# Sequence variation in a minibinder against a FeoA-like protein

The target is a ferrous iron transporter FeoA-like domain-containing protein from Pseudomonadota.

Target sequence: MIKRLTDLAKNETGTIVDFDETDPRLSVRLREIGFAEGDSVTPLHFGLFGKNPMSVRVNGALIALRRKDAHAILLKSIPTEVTP

Starting binder sequence: HLTPEEDRQHSELAAKLYFIATSIFEDAEDFKHDKELKPTIIKILKGLIAVSEKIIEALKKATFKGARYYREQFEELLEETKELLAEVEAQ

Every structure and outcome described here is computed, with no measurement behind it.

## Helix 3 and the target's R29 and I33

Round 1 applies Y69F/Q73N to the starting binder, the initial template. Binder Y69 rests against target I33, and binder Q73 hydrogen-bonds to target D69. The calculation strongly favors the pair, which becomes the template. Binder F69 keeps the contact with target I33 and adds packing and a backbone hydrogen bond with target R29, to which binder N73 also bonds. Engaging both the hydrocarbon stem and the polar groups of this arginine may explain the gain, although neither mutation can be credited alone.

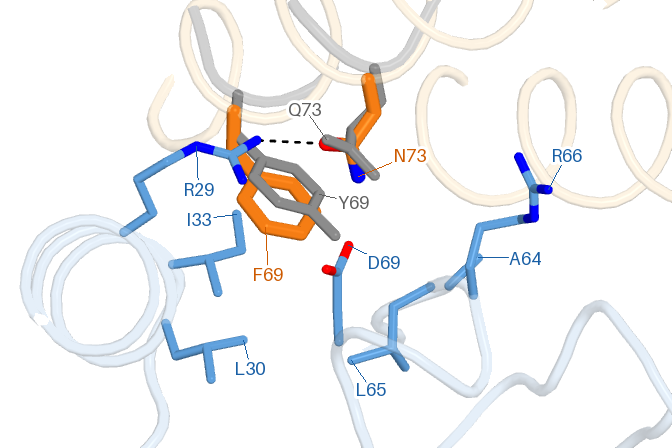
Y69F/Q73N near target R29, I33 and D69, with old side chains in gray, new ones in orange and target residues in blue. Throughout, dashed lines are the polar contacts of just the one model drawn; the text follows the consensus of the predictions, so the two can differ.

## Helix 1 along the target's strands and loops

In round 2, E12M/Y18M replaces a glutamate lying against target L62 and a tyrosine spanning target A64, L65 and R66. The variant is strongly disfavored. It cannot be placed reliably on the target, so there are no new contacts to interpret. Flexible methionine may be a poor substitute for the broad ring, but the lost charge could also matter.

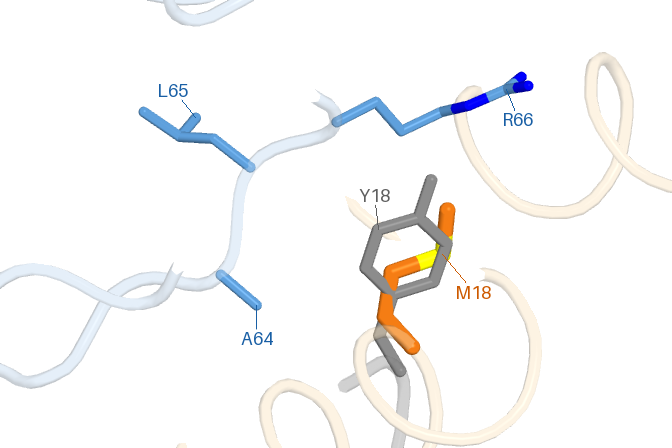
Y18M beside target A64, L65 and R66.

Round 3 introduces F19S/E26D. Binder F19 sits among target H45, F46, P53, M54, S55 and A64, while binder E26 hydrogen-bonds to target N52 and forms a salt bridge with target R66. The calculation disfavors the change. The serine reaches only target P53, and the aspartate holds N52 but loses R66. Helix 1 also gives up its packing against target L62. Removing the ring's large nonpolar surface is the likely cost, though it is not tested separately here.

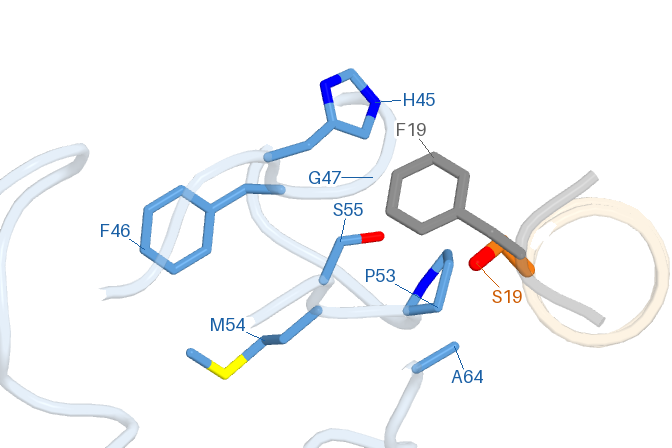
F19S among target H45, F46, P53, M54, S55 and A64.

Round 4 makes the mutation T22V, where the threonine touches target P53 and R66. Valine is favored and enters the template. It retains both contacts and adds target N52. Nearby, target R66 gains a hydrogen bond with binder Y18 and exchanges its salt bridge to binder E26 for one to E76. Valine has nearly the shape of threonine, with a methyl in place of the hydroxyl, which probably suits the nonpolar proline ring.

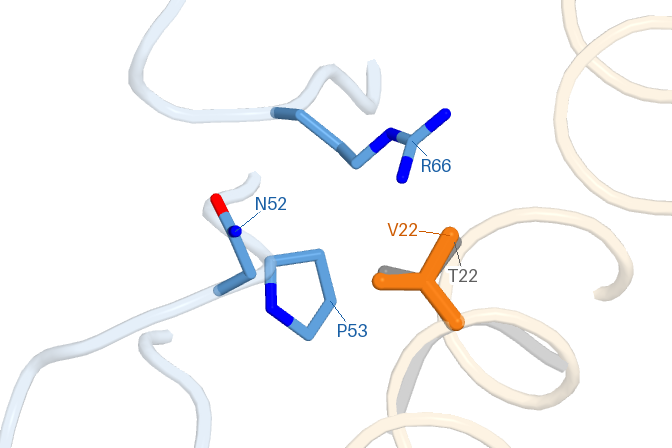
T22V next to target N52, P53 and R66.

## Both helices around the target's A64 and R66

Round 5 tests E26N/E80G, altering one glutamate that bonds to and leans against target N52 and another that pairs with target R66. The calculation disfavors this variant by a wide margin. The asparagine bonds to the backbone of target N52, but the glycine makes no lasting contact, and target R66 loses its salt bridges to both binder positions 76 and 80. The missing charge pairing is a plausible cause, perhaps compounded by glycine's tendency to loosen a helix.

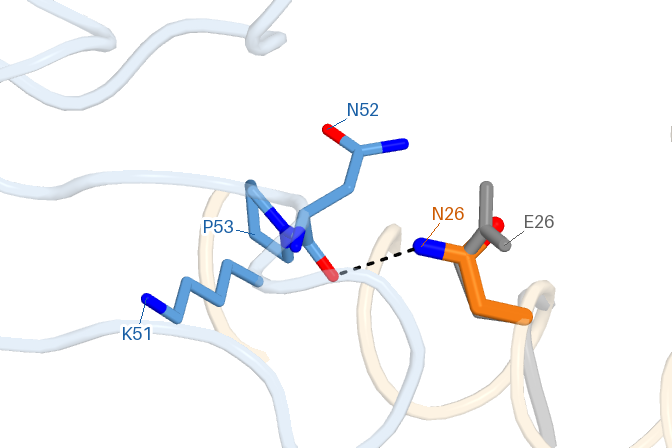
E26N beside target K51, N52 and P53.

In round 6, Y18W enlarges a ring that covers target A64, L65 and R66 and hydrogen-bonds to that arginine. Tryptophan is disfavored, and the template keeps tyrosine. The new ring still meets target A64 and R66, but the L65 contact and the hydrogen bond disappear, as does the bridge from binder E76 to target R66. The bulkier ring appears to match this surface less closely.

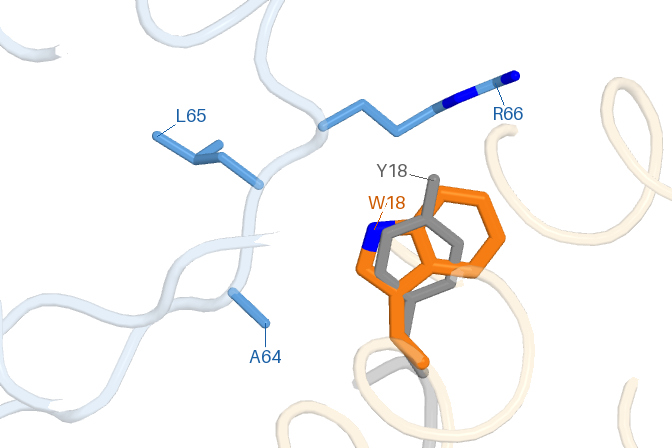
Y18W with target A64, L65 and R66.

Round 7 examines Y70F, at a tyrosine that hydrogen-bonds to the backbone of target A64. The calculation strongly disfavors it. Phenylalanine only grazes that alanine, binder Y18 loses target L65 and its bond to R66, and binder E76 loses its bridge to the same arginine. Since only a hydroxyl is removed, that group probably anchors this region by satisfying a backbone polar group that the interface shields from water.

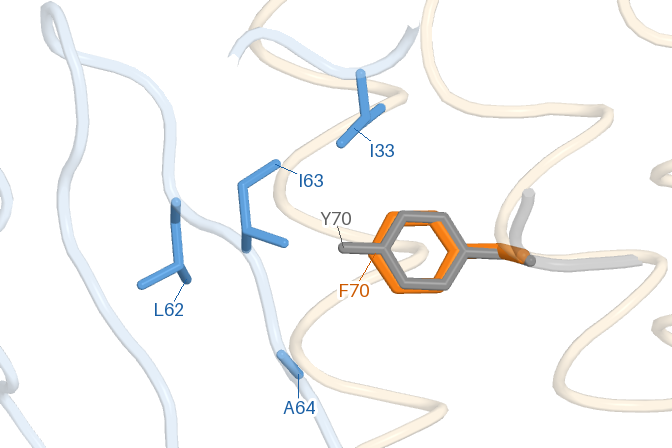
Y70F near target I33, L62, I63 and A64.

## Helix 1 and the target segment from H45 to S55

Round 8 brings D27G to a position where the aspartate only brushes target L48. The mutation is favored and is carried forward. Glycine has no persistent partner on the target, while a salt bridge appears some distance away, between binder E12 and target R57. The local contacts do not explain the improvement.

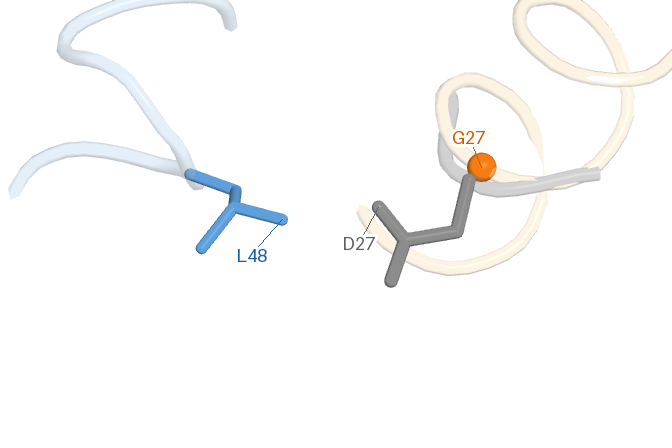
D27G alongside target L48.

With V22W, round 9 changes the valine that lies against target N52, P53 and R66. The calculation heavily disfavors the result. Tryptophan touches the same residues, but binder F19 loses target A64 and binder F69 loses its backbone hydrogen bond with target R29. These losses on both helices suggest that the large ring shifts the binder's seating.

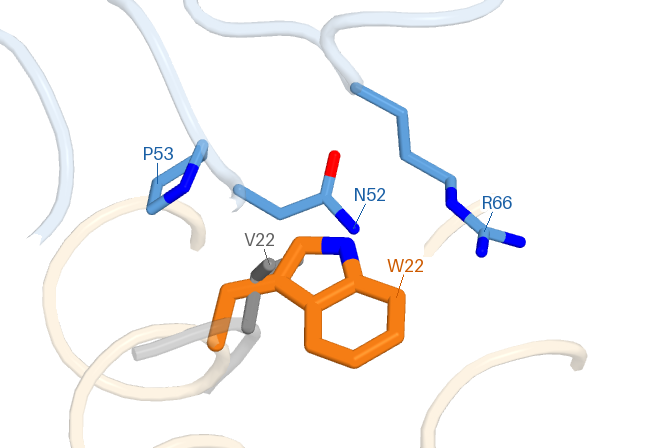
V22W with target N52, P53 and R66.

Round 10 tries V22L at the same valine, again in contact with target N52, P53 and R66. Leucine is disfavored, though less severely than tryptophan. Its partners match those of valine, so the contacts alone offer no explanation. Taken with threonine and tryptophan, the result suggests a site that prefers a side chain both compact and nonpolar.

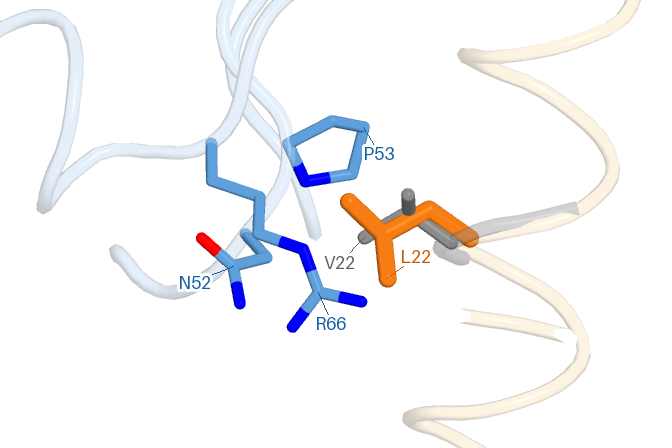
V22L beside target N52, P53 and R66.

In round 11, F19H exchanges the ring surrounded by target H45, F46, G47, P53, M54, S55 and A64. The calculation disfavors histidine. It keeps much of the packing and hydrogen-bonds to target S55, but no longer reaches G47 or A64. As with serine, reduced nonpolar coverage seems to be the cost, and a new hydrogen bond may not repay the removal of a polar ring from water.

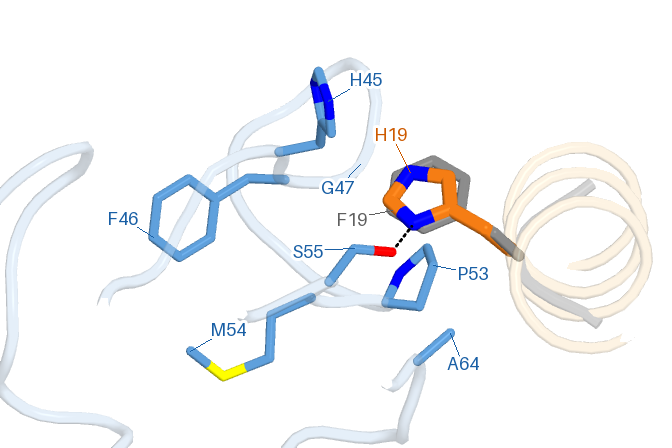
F19H among target H45, F46, G47, P53, M54, S55 and A64.

## The target's L62–L65 strand and neighboring helix

Round 12 combines A15Y/N73Q. Binder A15 touches target L62 and I63, and binder N73 hydrogen-bonds to target R29. The combination is disfavored, leaving the template as it is. The tyrosine adds a hydrogen bond to target S55 and packing against A64, and the glutamine bonds to both target R29 and D69. However, binder E12 and K16 lose target L62, and the bridge to target R57 breaks. Bulk at position 15 may lift this end of helix 1, outweighing the added bonds.

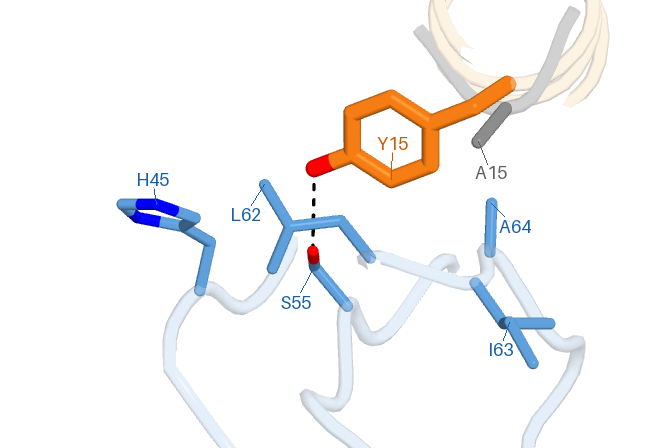
A15Y near target S55, L62, I63 and A64.

Round 13 applies A15K/F69H, changing the alanine against target L62 and I63 and the phenylalanine against target R29 and I33. The calculation strongly disfavors the pair. The lysine extends to target A64, but binder E12 and K16 lose the same contacts as in round 12. The histidine keeps target I33 and bonds to the A64 backbone while letting go of R29. Crowding at position 15 and poorer packing at position 69 may both contribute, despite a new bridge from binder R68 to target E32.

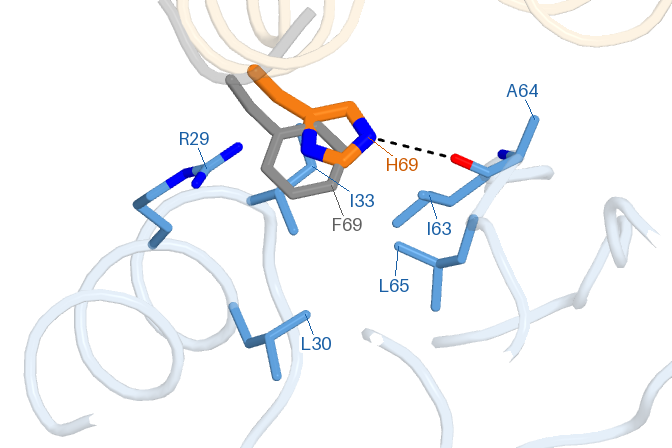
F69H with target R29, I33, A64 and L65.

## The C-terminal portions of helices 1 and 3

Round 14 introduces D30Y/E80D. In the template, binder D30 has no stable target contact, and binder E80 forms a salt bridge with target R66. The calculation favors this variant, which becomes the template. The aspartate preserves the bridge, the tyrosine and neighboring binder F31 both settle against target F49, and binder F69 gains target L65. The new aromatic cluster is an attractive explanation, but its effect cannot be separated from that of the shorter acid.

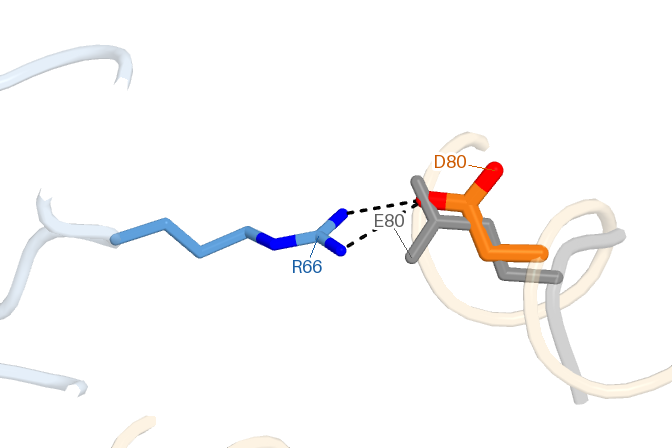
E80D beside target R66.

## Positions 69, 70 and 73 of helix 3

In round 15, Y70M/N73Y replaces residues that hydrogen-bond to the target's A64 backbone and to its R29, respectively. The variant is strongly disfavored. Methionine finds no lasting contact, and the new tyrosine lies against target R29 and I33 while binder F69 loses its hold on that arginine. Loss of the bond to target A64 echoes round 7, and the ring at position 73 may also compete with binder F69 for space.

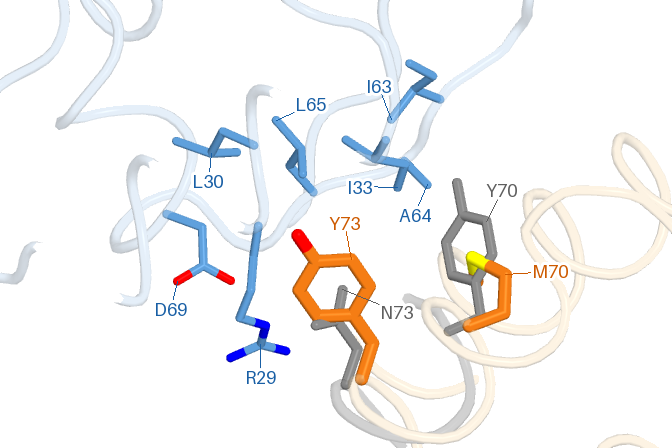
Y70M/N73Y near target R29, I33, A64 and D69.

Round 16 tests F69M, where the phenylalanine contacts target R29, I33 and L65 and makes a backbone hydrogen bond with R29. The calculation disfavors methionine, and the template stands. Of those partners, only target I33 remains. Nonpolar character alone thus seems insufficient, and a flat, rigid ring probably spans the patch better than a flexible chain.

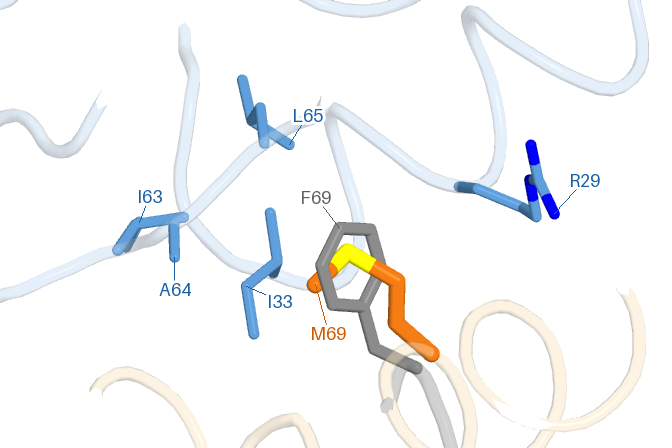
F69M with target R29, I33 and L65.

## The interface as a whole

The best design overall is the template from round 14, carrying T22V/D27G/D30Y/Y69F/Q73N/E80D. The calculation strongly favors it over the start and models its interface with confidence.

Final binder sequence: HLTPEEDRQHSELAAKLYFIAVSIFEGAEYFKHDKELKPTIIKILKGLIAVSEKIIEALKKATFKGARFYRENFEELLEDTKELLAEVEAQ

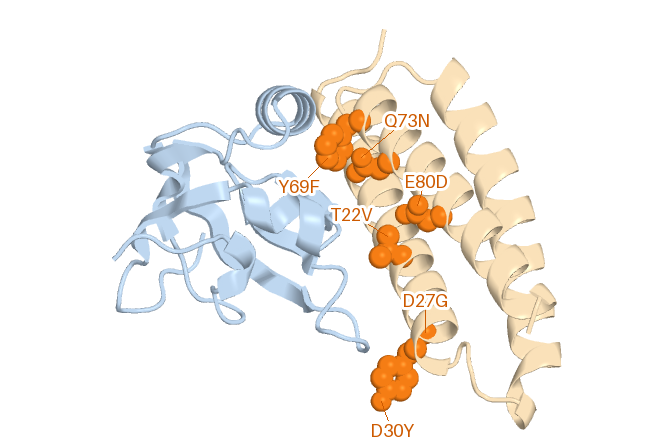
The whole final complex, with the target in pale blue, the binder in pale orange and side chains that differ from the start as orange spheres.

On helix 1, the predictions favor closely fitted packing: phenylalanine at 19 against target F46, P53 and their neighbors, tyrosine at 18 across target A64 to R66, and compact valine at 22 beside target P53. Position 15 appears best kept small, allowing binder E12 and K16 to reach target L62, although that evidence comes from paired mutations. The favored design also has E26 bonded to target N52, glycine at 27, and aromatic residues at 30 and 31 against target F49.

On helix 3, they favor tyrosine at 70 for its hydrogen bond to the target's A64 backbone, and phenylalanine at 69 over target R29, I33 and L65. These are accompanied by asparagine at 73 facing target R29 and acids at 76 and 80 facing target R66. The predictions argue against bulk at 22, tryptophan at 18, polar replacements at 19, a flexible chain at 69 and loss of the hydroxyl at 70. Extra local contacts are not by themselves a sign of better predicted binding, particularly when established contacts elsewhere are lost.